Side-chain substitutions in a helical minibinder against an Actinomycetes peptidase

A tyrosine on a short target helix sits at the heart of this site, between a leucine-bearing hydrophobic patch and a flank marked by an arginine. The target is a peptidase from an Actinomycetes bacterium, possibly a single domain of it, and the binder is a 66-residue design with two helices. All structures and outcomes here are model predictions, and none comes from experiment.

Target sequence: MTLRVTSKHVEAILEQSRVEYPDECCGVILGPEGSDRAEILKPMINAAHSPTFYEFDSKDLLALYRDAEDNSQEIVVVYHSHTETEAYPSRTDIAYASEPNAHYVLVSTRKEIAPENEFRSYRIIDGVVSEEDVEIVEVL

Starting binder: MDKFLEFAARDFRARVQRFFFKFEEEVEESEEDIEELFEKFLEELMDFLSNFIEDLYEFLWELFNQ

Modelled complex:
Amino acid sequence: MTLRVTSKHVEAILEQSRVEYPDECCGVILGPEGSDRAEILKPMINAAHSPTFYEFDSKDLLALYRDAEDNSQEIVVVYHSHTETEAYPSRTDIAYASEPNAHYVLVSTRKEIAPENEFRSYRIIDGVVSEEDVEIVEVL
Amino acid sequence: MDKFLEFAARDFRARVQRFFFKFEEEVEESEEDIEELFEKFLEELMDFLSNFIEDLYEFLWELFNQ
């Protein structure tokens, strides 16, 4: 599977990760149900307020899902940042991954990280992680 | 409604699963007494459960009383 994501959204997510450093940042990208189109970026607050893991506030997440459902939208991407490690999900990130149909995106603000390793995408299905290609486009 | 409840259930399961994984890691890596670690874990889990149930109840209440 390939994640198609706009360069505008990639830049916004990377900027969010730098602004919230030293804490991890997180959020989602919504799109029309069944479309696999990552259309609407929704930055969210990391309720953990932590440099080593992320958590959505449960009220915020339930509200986001309800509003998305009311608008025939779904969560296409779930993203968060790593501050000192590579862009690969930790054991607790894998345990926290509740949406098998979503693309799990990680960005890393680790010092001296190569640009091609800053933004990566995974599928996490029943605790099994597989990396997928990322196609950065100007328009979806 | 069914999709919302399914989503909430998946989210709840994931958060509980993470609590257990974090506890397992603490037991493997800590020199503290396992009884003390388990008591702390239970307190945190019970707090999470109470808060999550409250949050879900509030959302369902608002949904049904619109």
């Amino acid at each position: 599977m390939t994640l198609r994501v706009t360069s505008k959204h990639v830049e916004a997510i990377l900027e969010q990760s730098r602004v919230e450093y030293p804490d991890e940042c997180c959020g989602v990208i919504l799109g029309p149900e069944g479309s696999d189109r990552a259309e609407i970026l929704k930055p969210m607050i990391n309720a953990a307020h932590s440099p080593t893991f992320y958590e959505f506030d449960s009220k915020d997440l339930l509200a986001l899902y309800r509003d998305a459902e009311d608008n025939s939208q779904e969560i296409v991407v779930v993203y968060h940042s790593h501050t000192e490690t590579e862009a690969y999900p930790s054991r607790t990130d894998i345990a926290y991954a509740s949406e098998p149909n979503a693309h799990y995106v990680l960005v890393s603000t680790r010092k001296e990280i190569a640009p091609e390793n800053e933004f990566r995408s995974y599928r996490i299905i029943d605790g099994v992680v597989s990396e997928e290609d990322v196609e950065i486009v100007e328009v979806l | 409604m069914d999709k919302f409840l399914e989503f909430a259930a998946r989210d709840f399961r994931a958060r509980v699963q993470r609590f257990f994984f974090k506890f397992e890691e603490e037991v493997e890596e800590s020199e503290e007494d396992i009884e003390e670690l388990f008591e702390k874990f239970l307190e945190e889990l019970m707090d999470f459960l109470s808060n999550f149930i409250e949050d879900l109840y509030e959302f369902l209440w608002e949904l049904f009383n619109q």

Each step modifies the reference, meaning the best design so far, and is compared with it.

Step 1 makes the binder substitutions R10->H and E25->L, and predicted affinity falls sharply. Binder R10 forms a salt bridge with target E99 in the reference, whereas E25 only grazes target R91 and T92. The variant cannot be placed reliably. A shorter, mostly neutral histidine probably fails to keep the bridge, although the two effects are not separated.

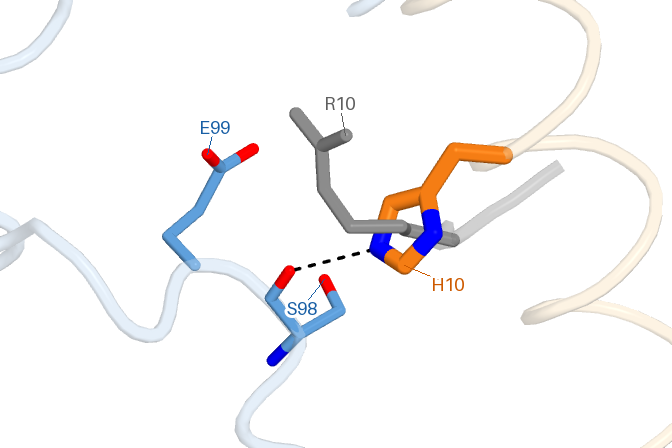
R10->H near target S98 and E99, with the old side chain gray, the new one orange and target residues blue. Dashes in these pictures mark polar contacts in a single prediction; the description keeps to bonds found in a majority of the models.

Step 2, E24->G, is predicted to be highly deleterious. Binder E24 makes only marginal contact with target R91, which hardly explains why the variant has no dependable docking position. Glycine's flexibility may destabilize the first helix.

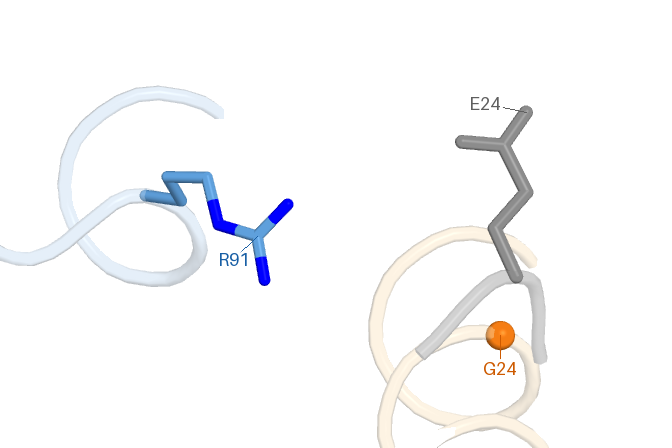
E24->G beside target R91.

Step 3 combines F7->K, K22->R and F52->Y, and predicted binding is weaker. Binder F7 nestles among target L61, L62, Y65, I75 and E99, while lysine retains only Y65. Binder R22 loosens the packing on target T92, and Y52 preserves that on target S58. Placing a charge at a largely hydrophobic patch is a plausible cause, though not an isolated one.

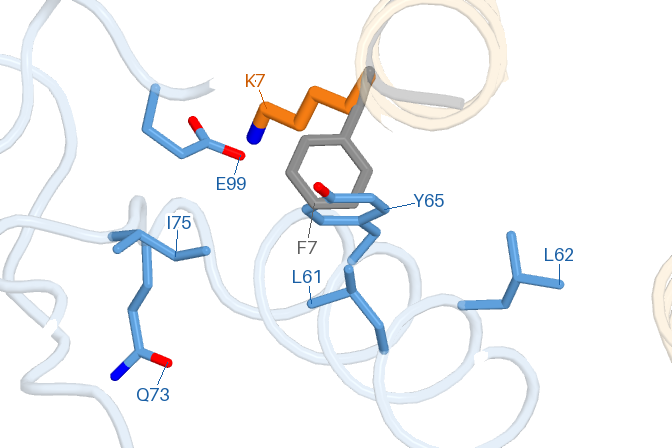
F7->K with target L61, L62, Y65, I75 and E99.

With F7->L, R18->V and F59->L, step 4 is far inferior by the score. No trustworthy complex emerges. In the reference, binder R18 pairs with target E55, hydrogen-bonds to the Y54 backbone and lies against T92 and Y96, while both binder phenylalanines cover target L62. Shrinking all three side chains may remove too much interface at once.

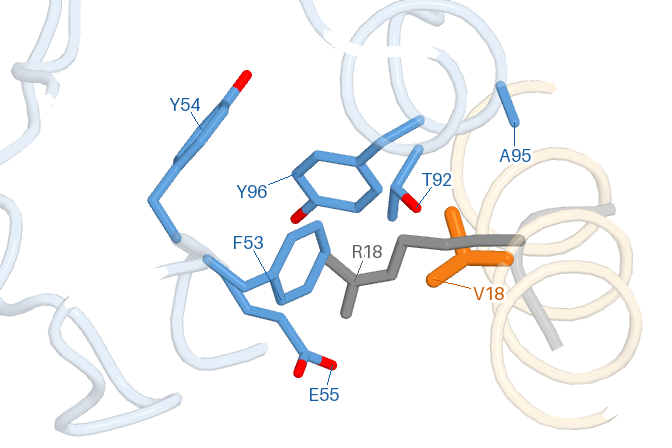
R18->V with target Y54, E55, T92 and Y96.

Step 5 introduces K3->I, which is predicted to be severely damaging. Binder K3 hydrogen-bonds to target Y65 through its backbone, as isoleucine could also do. The contacts therefore do not explain why the variant's placement becomes uncertain.

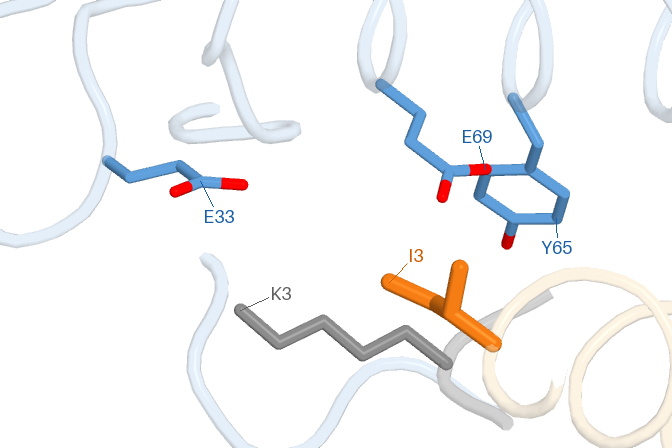
K3->I near target E33, Y65 and E69.

In step 6, N51->K, predicted affinity rises. Binder N51, on the second helix, has no lasting partner, but the longer, positive lysine forms a salt bridge with target D57. This added charge pair probably accounts for the gain, and K51 enters the reference.

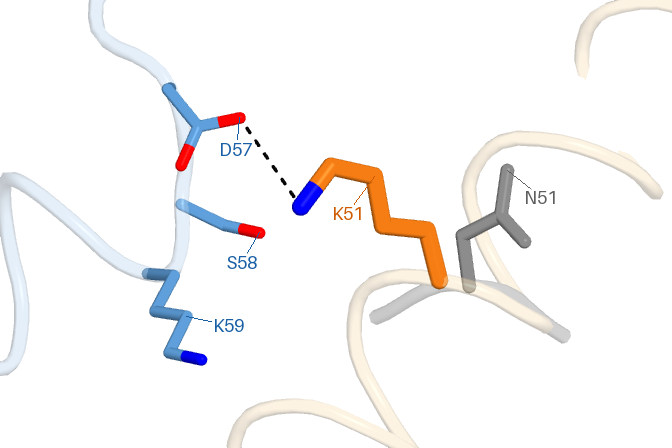
N51->K with target D57, S58 and K59.

Step 7 pairs F21->T with F59->E, and predicted binding is much stronger. Binder F59 rests against target R66 in the reference; glutamate turns this into a salt bridge and also packs against target L62 and A63. At binder position 21, contact shifts from target A95 to R91 and T92, and binder E25 now meets R91 too. Charge complementarity and a better fit of the smaller threonine may both contribute, and both substitutions are carried forward.

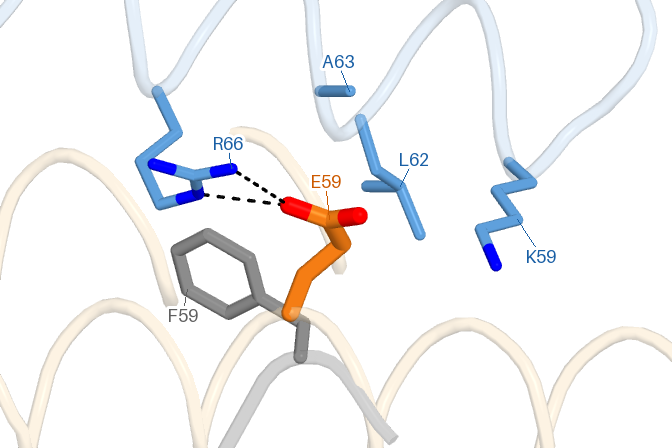
F59->E with target K59, L62, A63 and R66.

Step 8, F7->S, is predicted to be deleterious. Serine touches target Y65 but gives up L61, L62, I75 and E99. New backbone hydrogen bonds from binder M1 and F4 to target E69 apparently do not compensate. This single substitution suggests that covering the hydrophobic patch matters in the current reference.

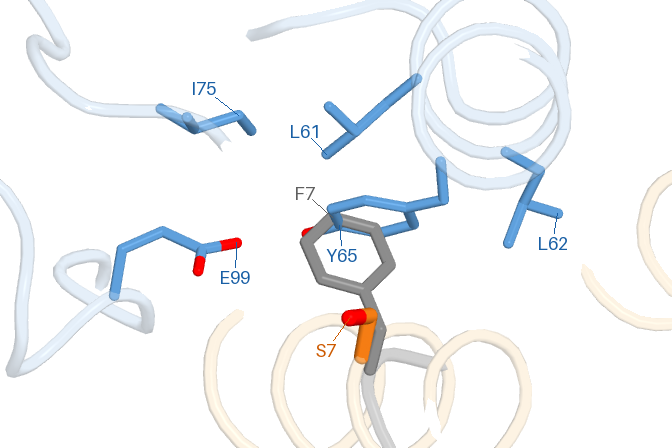
F7->S with target L61, L62, Y65, I75 and E99.

Step 9 brings D11->Y, R15->T and R18->M, a combination predicted to be advantageous. Both binder arginines surrender their salt bridges to target E55 and their hydrogen bonds to the nearby backbone. Instead, binder T15 leans on target Y96, and M18 spreads over target F53, T92, A95 and Y96. Where binder D11 scarcely reaches the surface, Y11 lies against target S58, L61 and Y96 and hydrogen-bonds to the S58 backbone. Uncharged packing around Y96 seems to outweigh the lost polar network, though no single substitution can be credited. All three join the reference.

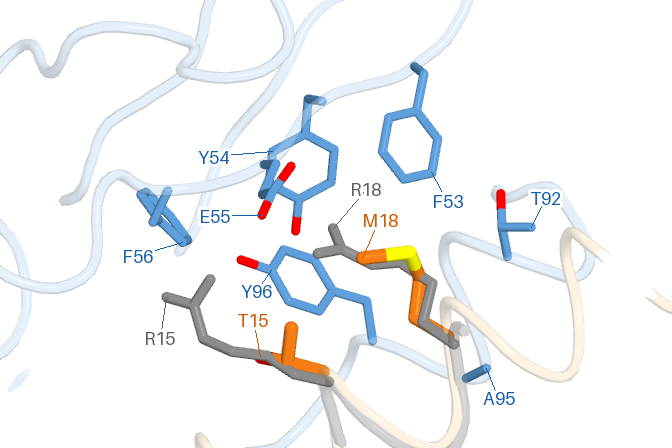
R18->M and R15->T with target F53, E55, T92, A95 and Y96.

After D2->K and E54->K in step 10, predicted affinity is essentially unchanged. Neither binder position engages the target steadily with either charge, which may explain the indifference. The reference stays as it is.

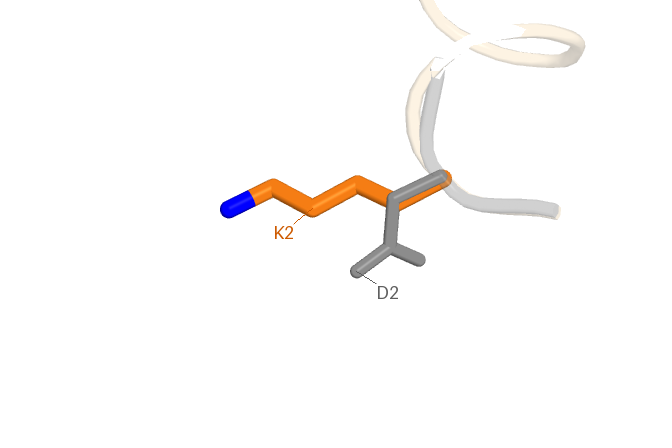
D2->K, with no target residue close enough to be drawn.

Step 11 applies E24->Q, F52->Y and D55->Y and is inferior by the score. Binder E24 by now forms a salt bridge with target R91, which glutamine loses. Binder D55, despite lying near the like-charged target D57, hydrogen-bonds to target S58 and the K59 backbone; tyrosine offers only packing on K59, L62 and A63. Binder position 52 stays against target L62. The lost polar contacts are a likely cost, but their shares are unresolved.

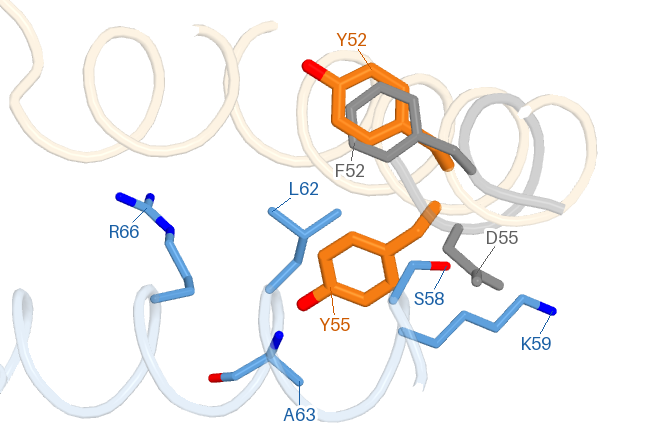
D55->Y and F52->Y with target S58, K59, L62 and A63.

Step 12, Y11->A, is predicted to be neutral. Alanine abandons the tyrosine's packing and its hydrogen bond to target S58, while binder F52 and L56 settle against target S58 and L62, perhaps compensating. Binder Y11 remains in the reference but appears dispensable, hinting that the gain in step 9 comes from positions 15 and 18 or from removing D11.

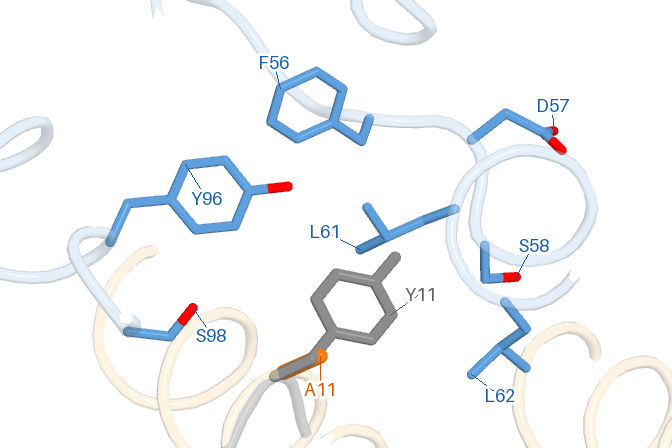
Y11->A with target S58, L61, Y96 and S98.

Step 13 makes Q17->N and leaves predicted binding about level. The shorter amide still touches target A95 and hydrogen-bonds to its backbone, so either length seems adequate. Binder Q17 is retained.

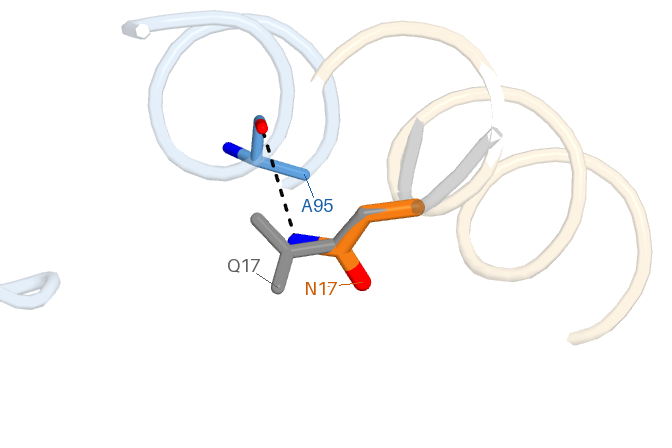
Q17->N beside target A95.

In step 14, F4->N, E24->L and L63->I are together predicted to be tolerated. Binder position 4 keeps target Y65 but releases L62 and R66, position 24 loses its bridge to target R91, and position 63 remains against target R66. That bridge thus looks optional, which points toward D55->Y or F52->Y as the cost in step 11. None of the three is adopted.

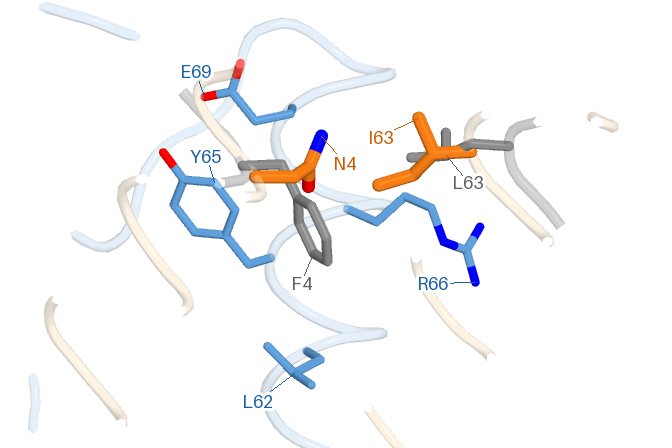
F4->N and L63->I with target L62, Y65, R66 and E69.

Step 15, I34->L, is about equal by the score. Neither side chain has a persistent contact with the target, and this conservative exchange is not kept.

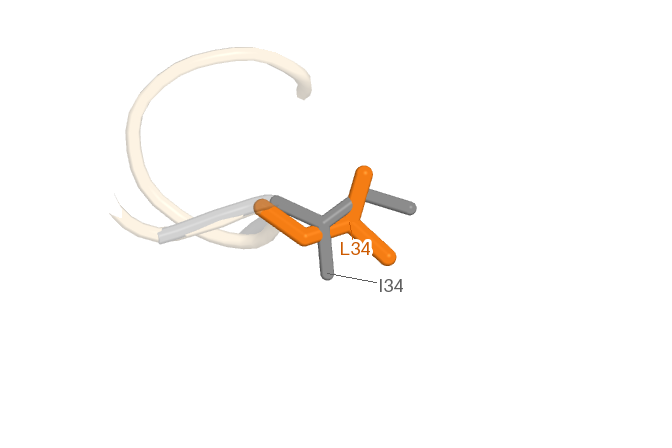
I34->L, with no target residue near enough to be shown.

Step 16 combines F7->N, E24->W and E62->Y, and predicted affinity hardly moves. Binder N7 holds only target Y65, and the salt bridges from binder positions 24 and 62 to target R91 and R66 disappear. These losses do not account for a level result. Binder Y11, absent in steps 3 and 8, now reaches target Y65 and may partly stand in for F7. The reference is unchanged.

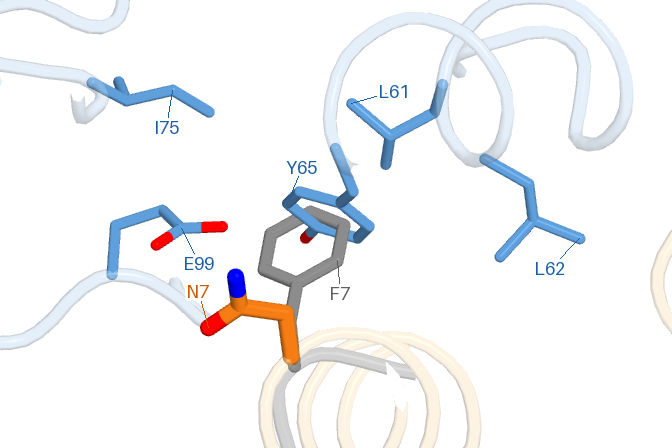
F7->N with target L61, L62, Y65, I75 and E99.

The best design overall is that of step 9, with predicted binding far stronger than at the start. It carries D11->Y, R15->T, R18->M, F21->T, N51->K and F59->E.

Final binder: MDKFLEFAARYFRATVQMFFTKFEEEVEESEEDIEELFEKFLEELMDFLSKFIEDLYEELWELFNQ

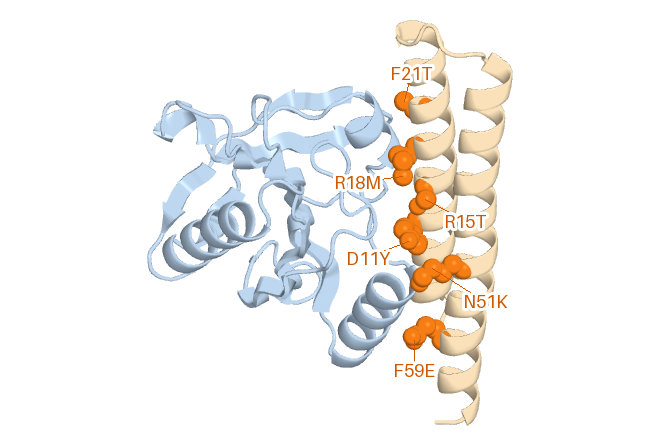
The final complex, with the target pale blue, the binder pale orange and side chains that differ from the start as orange spheres.

The predictions favor uncharged packing around target Y96, bordered by complementary charges. On the binder's first helix, this means methionine at 18 together with threonine at 15, and an amide at 17 for the backbone of target A95. Phenylalanine at binder position 7 best covers the patch around target L61, L62 and Y65, although it seems less necessary in the later design. At the border, the favored binder residues are lysine at 51 facing target D57 and glutamate at 59 facing target R66, the latter tested only alongside threonine at 21.

The predictions also favor keeping binder R10 for target E99 and binder D55 for target S58 and K59, on the weaker evidence of combined substitutions. Binder positions 2, 4, 11, 24, 34, 54, 62 and 63 show some latitude. The choices to avoid are glycine at 24 within the helix, isoleucine at 3, and a small or charged residue at 7 when nothing else covers the hydrophobic patch.